Researcher: The binder covers a helical face of a HEPN domain-containing protein from Flavobacterium, where a hydrophobic strip runs between charged side chains.

The target is: MEKFREAIIILFASYEIKYSLEKGRSKDKTEHFVFVQSFLQEFEENLESFAQKYFKDNNFSPEAMAEGKRYMEKIIEKLASKV

The starting minibinder, 83 residues long, is: MSELEERILKRILERVKEYINSIKDGEILLYLFRNAKALFEGVKSIVREVLGPDISDDVLFDYIEKVLDKVFDLIEEILEKQQ

Modelled complex:
Amino acid sequence: MEKFREAIIILFASYEIKYSLEKGRSKDKTEHFVFVQSFLQEFEENLESFAQKYFKDNNFSPEAMAEGKRYMEKIIEKLASKV
Amino acid sequence: MSELEERILKRILERVKEYINSIKDGEILLYLFRNAKALFEGVKSIVREVLGPDISDDVLFDYIEKVLDKVFDLIEEILEKQQ
Repeated sequence: MEKFREAIIILFASYEIKYSLEKGRSKDKTEHFVFVQSFLQEFEENLESFAQKYFKDNNFSPEAMAEGKRYMEKIIEKLASKV
Repeated sequence: MSELEERILKRILERVKEYINSIKDGEILLYLFRNAKALFEGVKSIVREVLGPDISDDVLFDYIEKVLDKVFDLIEEILEKQQ
């Protein structure tokens, strides 16, 4: 669980960096909204893809998978609140 | 957040600010801003320094999550002023 949480946080931090570097490139509110929707969708998809592979490769129990998914949901909500 | 947790977070952020402000080389600061793993390891080290080595993983990651938000804001602000 510790290594899984580390990977999720590092991915989160990489997306915070990406947002900081790219958020100023939008020319109007419509362009910014499209960017944010695409940005959040990409983050969620990358987390889900990573998690499914990690759970399978490490033989996570149903309980461990549920704990991991709760953590992912927390981190997804955290990023969404910042953009 | 409890009053105790707020005091702990403030102490951690003081140590982070001391470290960041000691970095005189803008290239090193930019490296940290662009390197999610390096930032994670630095924040984790400071949290463990303040709270001690025996804290649970849940406590460790809870503080890392809170501190990373502030660290990104701090580094971004400093880099913008160097423009």

How do they meet?

Modeller: The binder's second and third helices lie over target Ile9, Ile10, Ala13, Ile17 and Leu21. Target Glu2, Arg5, Glu6 and Lys78 form salt bridges around that strip. Every structure here, and every gain, loss or tie, is a computational estimate rather than a measurement.

Researcher: Tell me what the binder substitutions Arg48Leu + Asp57Ser + Ile64Val do to predicted affinity.

Modeller: They leave it about the same. Position 48 loses its salt bridge to target Glu2, and position 64 its packing on target Ile9. Ser57 removes a like charge beside Glu2, which may offset those losses. The starting design remains the current lead.

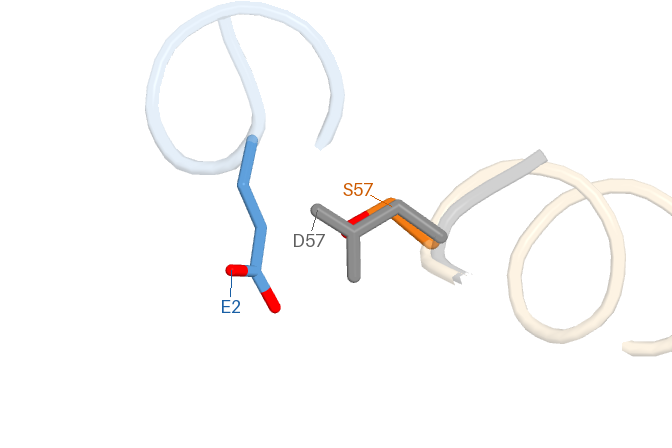
Asp57Ser near target Glu2, with the old side chain gray, the new one orange and target residues blue. Each close-up shows one of several predicted models, with close polar atoms joined by dashes; a bond that most other predictions lack is treated as absent in the text.

Researcher: Tag the Lys37Met + Asp58Ile design as predicted better, worse or tied.

Modeller: Worse, with no reliable placement on the target. In the current lead, Lys37 rests on target Ile10 and Asp58 pairs with target Arg5. Isoleucine cannot keep that salt bridge, a plausible cost, though either substitution could be responsible.

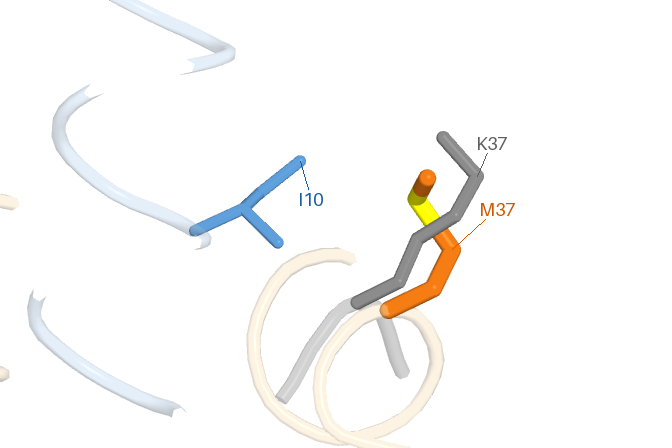
Lys37Met beside target Ile10.

Researcher: Tell me plainly whether Leu68Arg + Glu76Tyr is expected to help or harm binding.

Modeller: It harms it badly, leaving the arrangement uncertain. Both positions are on the third helix, where Leu68 grazes target Ile9 and Glu16, and Glu76 grazes target Ser20 and Lys23. Putting a charge beside the hydrophobic strip may be the trouble, but the bulky tyrosine could contribute.

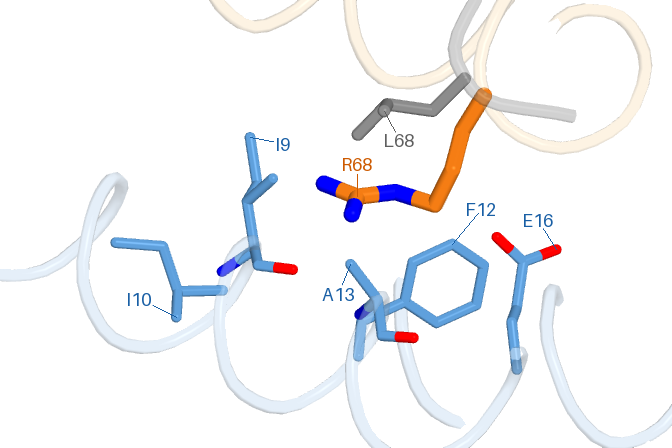
Leu68Arg overlaid near target Ile9, Ile10, Phe12, Ala13 and Glu16.

Researcher: How would Arg34Phe change modelled engagement with the target?

Modeller: It leaves engagement essentially unchanged. Arg34, on the second helix, only brushes target Ile17, and the phenylalanine finds no lasting partner.

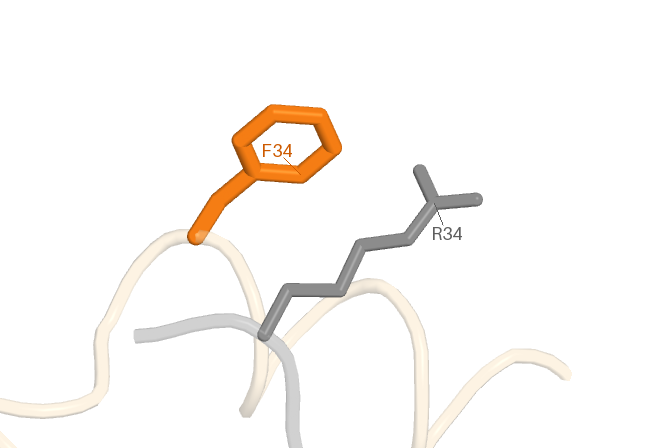
Arg34Phe in overlay, with no target residue close enough to be drawn.

Researcher: What does Phe40Ile + Ile64Glu + Leu68Tyr do to predicted affinity?

Modeller: It lowers it sharply, and no dependable complex emerges. Phe40 normally covers target Glu6, Ile9 and Ile10, while Ile64 also meets Ile9. Shrinking the ring, adding a charge and enlarging position 68 probably disrupt this hydrophobic cluster, though their effects cannot be separated.

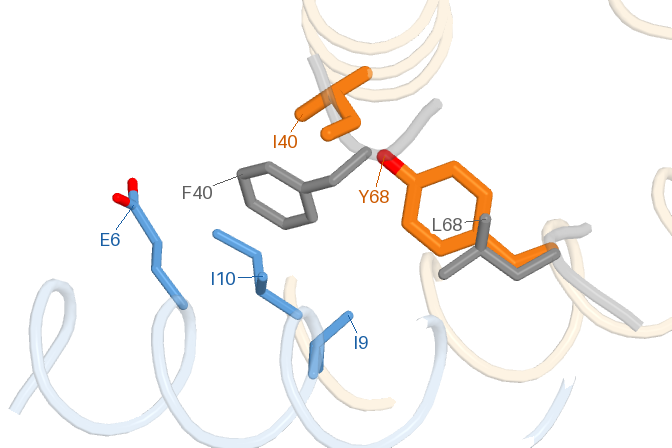
Phe40Ile and Leu68Tyr overlaid near target Glu6, Ile9 and Ile10.

Researcher: Is Arg34Tyr predicted to be better, worse or a tie?

Modeller: A tie. The tyrosine does settle against target Ile17 and Leu21, which arginine hardly reached, yet the added contact brings no clear benefit. Neither aromatic at 34 is carried forward.

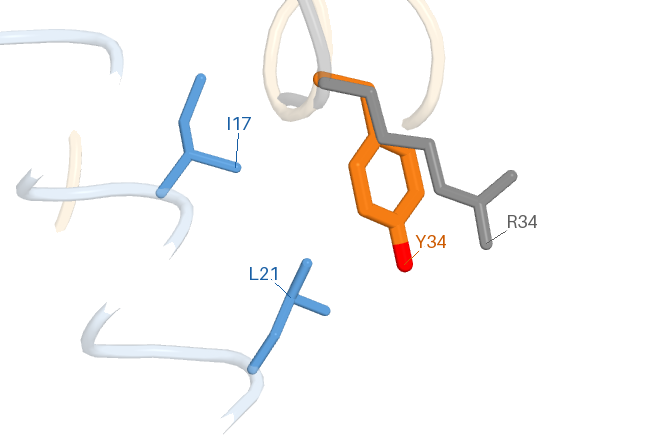
Arg34Tyr beside target Ile17 and Leu21.

Researcher: Should we expect Ala36Leu to help or harm binding?

Modeller: It helps, and this design becomes the current lead. Ala36, on the second helix, sat against target Ala13 and Ser14. Leucine keeps the Ala13 contact, and the small target residue presumably leaves room for more hydrophobic bulk. Nearby, binder Leu29 now meets target Ile17 and Leu21, and binder Phe33 meets Ile17. Binder Asp69 also no longer sits close to the like charge of target Glu16, so the gain may reflect a better seating overall.

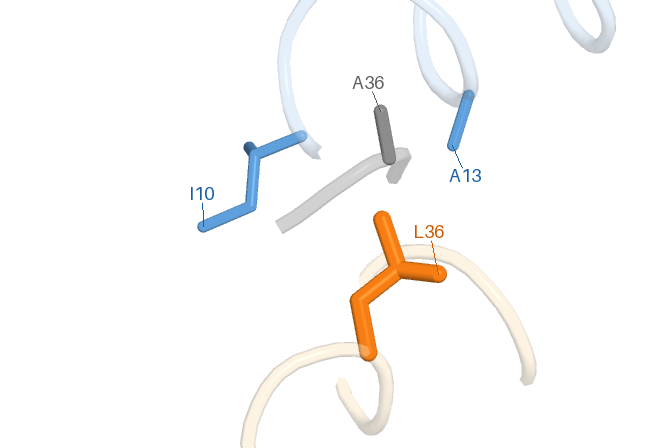
Ala36Leu in overlay beside target Ile10 and Ala13.

Researcher: How would Asp57Lys alter predicted engagement?

Modeller: It weakens it. Lysine turns a like-charge encounter with target Glu2 into a salt bridge, but gives up the aspartate's hydrogen bond to that residue's backbone. Binder Lys44 also loses its bridges to target Glu2 and Glu6. One attractive pair apparently does not repay the disturbance around it.

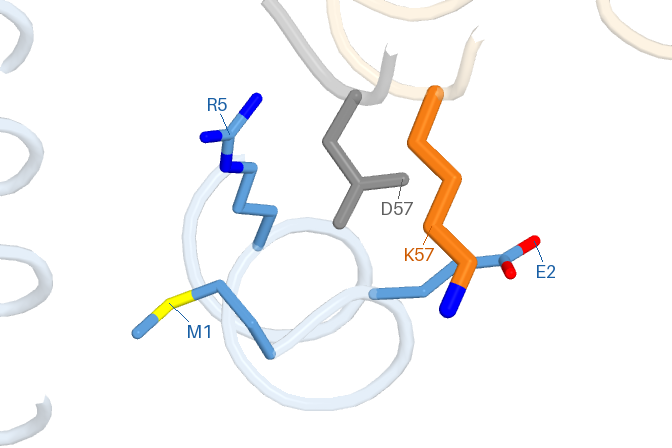
Asp57Lys near target Met1, Glu2 and Arg5.

Researcher: Tell me what Phe61Leu + Phe72Tyr does to computed affinity.

Modeller: It raises it, and both third-helix substitutions enter the current lead. Leu61 keeps contact with target Glu2 and Arg5 and trades Glu6 for Ile9, a natural partner for an aliphatic side chain. Tyr72 gives up packing on target Ala13 and Ile17 but hydrogen-bonds to target Ser20 and the Glu16 backbone. Binder Leu36 also reaches target Ser14 and Ile17, while binder Lys44 and Arg48 lose bridges to Glu2. Neither substitution can be credited alone.

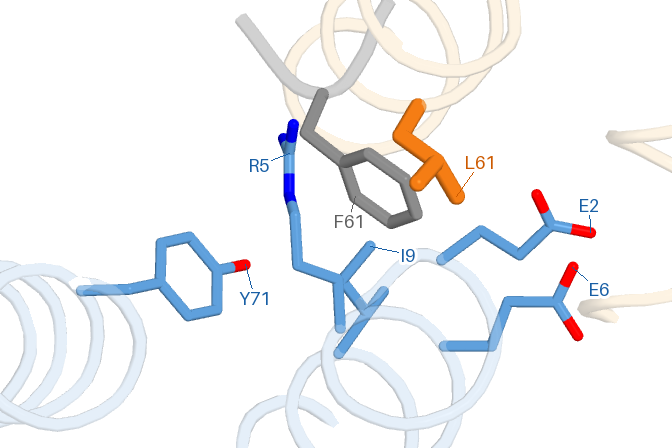
Phe61Leu among target Glu2, Arg5, Glu6, Ile9 and Tyr71.

Researcher: Tag Asp57Arg + Glu76Thr by its prediction: better, worse or tie.

Modeller: Far worse, without a trustworthy binding mode. Glu76 now hydrogen-bonds to target Ser20 and pairs with target Lys23, and the short, neutral threonine cannot supply that salt bridge. Arginine also puts a positive charge beside target Glu2, where lysine fared poorly, so both ends of the interface may suffer.

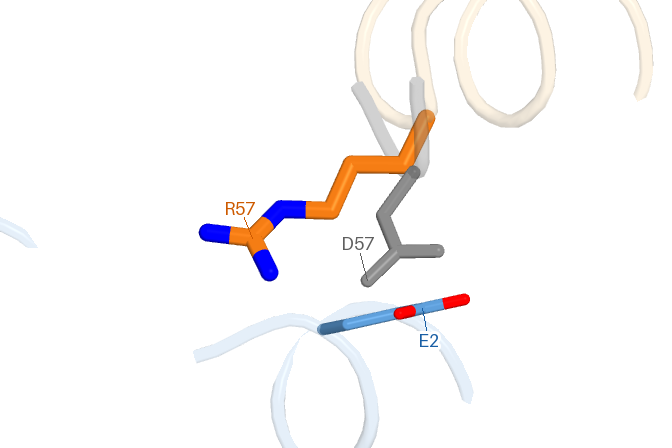
Asp57Arg beside target Glu2.

Researcher: Plainly, is Asp57Lys + Leu68Phe + Tyr72Phe predicted to help or harm?

Modeller: It harms binding greatly, and the binder's position becomes unclear. Phe72 lacks the hydroxyl that bonded to target Glu16 and Ser20, and Phe68 adds bulk where leucine just skimmed target Ile9. Lys57 was already unfavorable alone, so this says little about the other two individually.

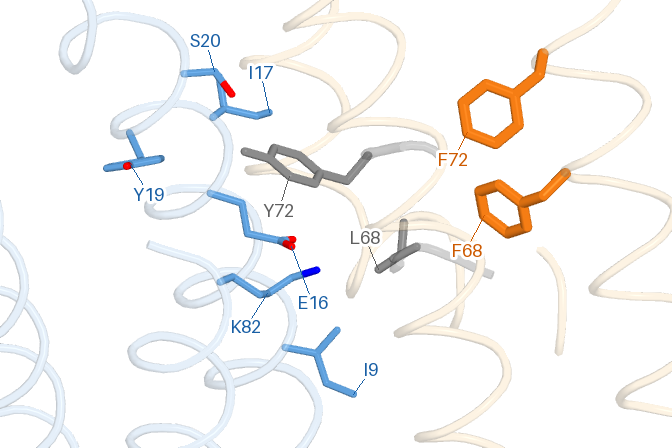
Tyr72Phe and Leu68Phe overlaid near target Ile9, Glu16, Ile17 and Ser20.

Researcher: How would Phe40Lys + Leu61Tyr affect engagement in the model?

Modeller: It weakens it severely, with no convincing fit. Phe40 and Leu61 both lean on target Ile9. Lysine brings a charge to that hydrophobic patch, and tyrosine may crowd the space by target Glu2 and Arg5.

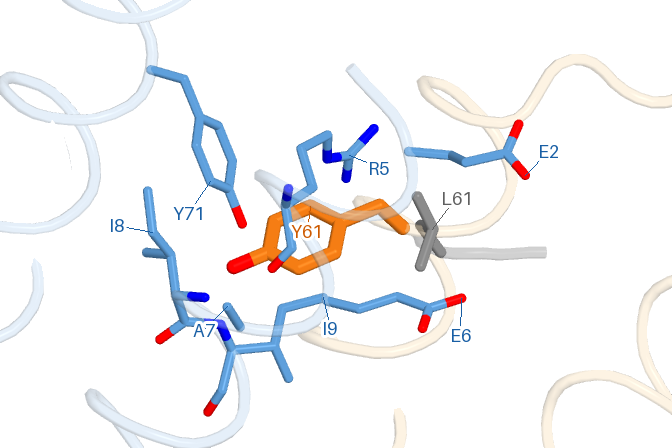
Leu61Tyr overlaid near target Glu2, Arg5, Glu6, Ile9 and Tyr71.

Researcher: What happens to predicted affinity with Phe40Lys + Glu65Leu?

Modeller: It falls steeply, again without a reliable complex. Besides the lost ring over target Ile9 and Ile10, leucine cannot reproduce Glu65's salt bridge to target Arg5 or its hydrogen bond to target Tyr71. Every design replacing Phe40 fares very badly, which suggests it matters, although it never changes alone.

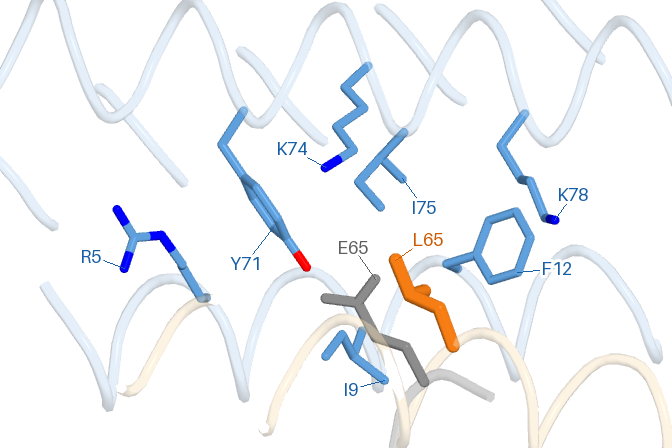
Glu65Leu near target Arg5, Ile9, Tyr71, Lys74 and Lys78.

Researcher: Better, worse or tie: what is the prediction for Leu79Lys?

Modeller: Much worse. Leu79, late in the third helix, has no persistent target contact, and lysine only grazes target Ser20. Binder Tyr72 loses its bond to the target Glu16 backbone, and binder Asp69 its bridge to target Lys78, although other contacts appear. These shifts hardly explain so large a drop. The leucine may support the binder's own fold.

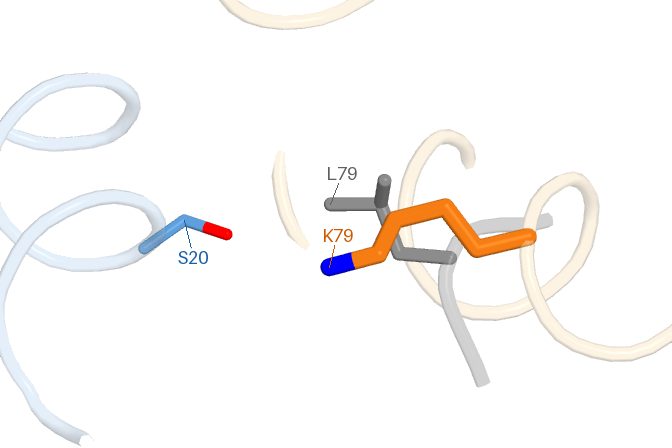
Leu79Lys beside target Ser20.

Researcher: Is Phe33Ala + Tyr72Phe + Ile75Val expected to help or harm binding?

Modeller: It helps greatly, and the current lead takes all three. Ala33 keeps contact with target Ile17 while releasing Ser14. Phe72 exchanges hydrogen bonds for packing across target Ala13, Glu16 and Ile17, and binder Leu36 gains target Ile10. Position 75 stays clear of the target in both designs. Less bulk at 33 may let the hydrophobic faces fit more closely, but no design isolates that effect.

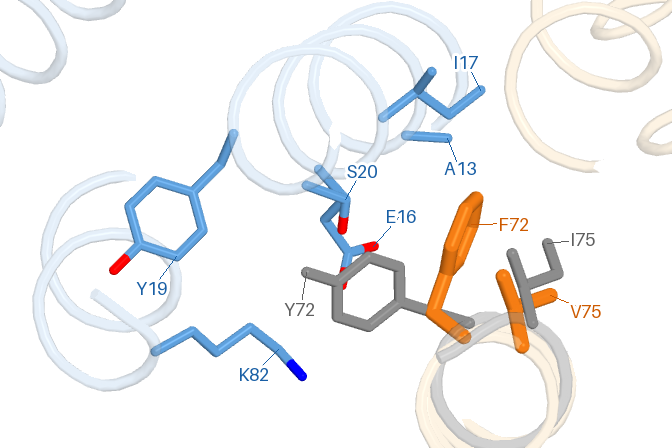
Tyr72Phe and Ile75Val, with target Ala13, Glu16, Ile17 and Ser20.

Researcher: How would Leu51Ala + Asp57Lys + Asp58Ser change computed engagement?

Modeller: It weakens it. Ser58 scarcely reaches target Arg5, with which aspartate formed a salt bridge, and Lys57 rests on target Glu2 without forming one. Position 51 makes no steady contact either way. The lost bridge and the previously unfavorable lysine are both plausible causes.

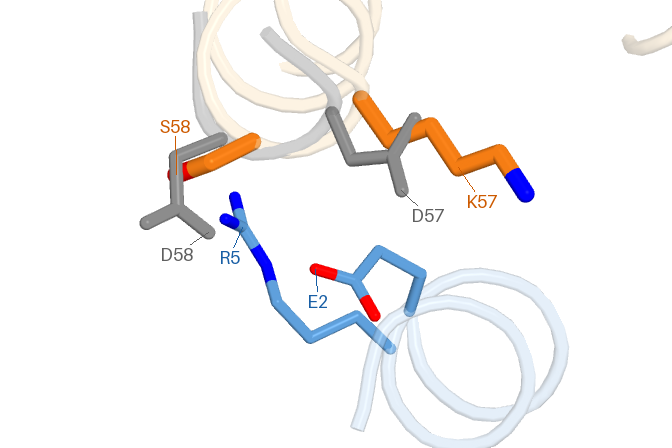
Asp57Lys and Asp58Ser near target Glu2 and Arg5.

Researcher: Tell me what Leu29Ala does to predicted affinity.

Modeller: It lowers it. Leu29, early in the second helix, lies on target Ser20 and Leu21, whereas alanine retains only Leu21. Binder Leu36 also loses target Ile10. The longer side chain seems to keep this helix seated.

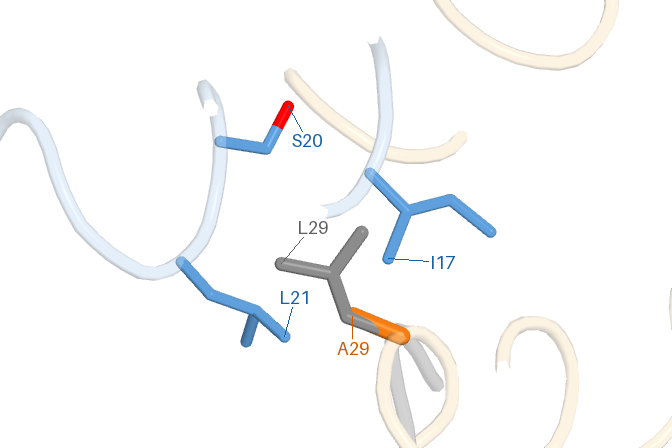
Leu29Ala near target Ile17, Ser20 and Leu21.

Researcher: Tag Gly26Leu as predicted better, worse or tied.

Modeller: Worse. Neither residue at this loop position holds a contact with the target, so the interface offers no explanation. Glycine may allow a backbone turn that leucine resists.

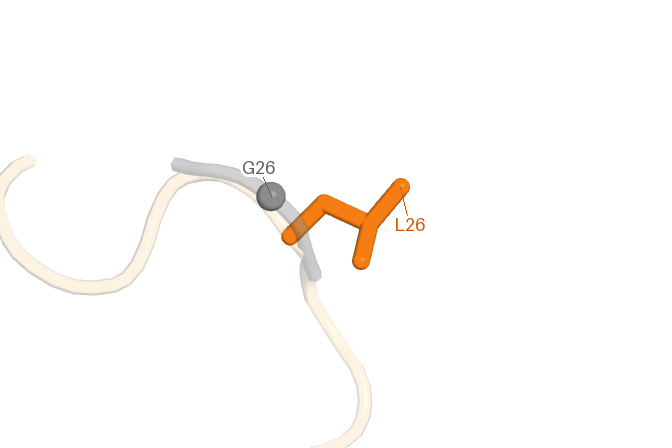
Gly26Leu, with no target residue close enough to be drawn.

Researcher: Which design comes out best overall?

Modeller: The one carrying Phe33Ala + Ala36Leu + Phe61Leu + Ile75Val relative to the start, with position 72 back to phenylalanine. It is predicted to bind far better than the starting design, through a confidently modelled interface.

Its sequence is: MSELEERILKRILERVKEYINSIKDGEILLYLARNLKALFEGVKSIVREVLGPDISDDVLLDYIEKVLDKVFDLVEEILEKQQ

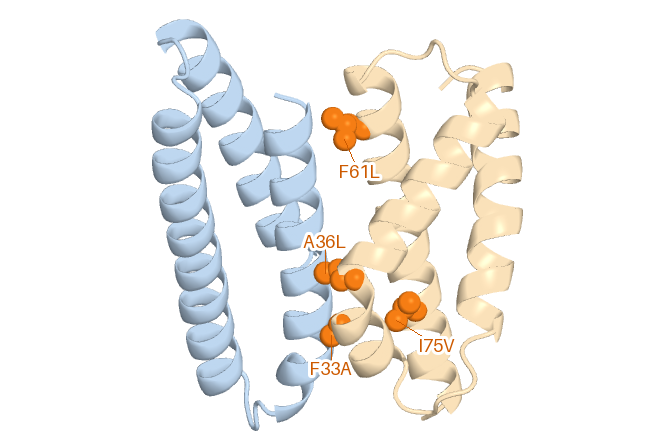
The whole final complex, with the target pale blue, the binder pale orange and side chains that differ from the start as orange spheres.

Researcher: So what does this target want from a binder?

Modeller: The predictions favor well-fitted hydrophobic side chains along its strip. On the binder, that means leucine at 29 over target Leu21, leucine at 36 over Ala13, phenylalanine at 40 over Ile9 and Ile10, leucine at 61 by Ile9, and phenylalanine at 72 over Ala13 and Ile17. A small residue at 33 suits that arrangement, though the evidence for positions 33, 40, 61 and 72 comes from combined substitutions.

Around the rim, they favor keeping the binder's acids: Asp58, Asp62 and Glu65 for target Arg5, Asp69 for target Lys78, and Glu76 for target Ser20 and Lys23. Binder Lys44 complements target Glu6.

They disfavor positive charge at binder position 57, despite the neighboring target Glu2, and combinations that put charge at 40, 64 or 68 or extra bulk at 68. An aromatic at 34 adds no clear benefit. Binder Gly26 and Leu79 are best kept, even though neither steadily touches the target.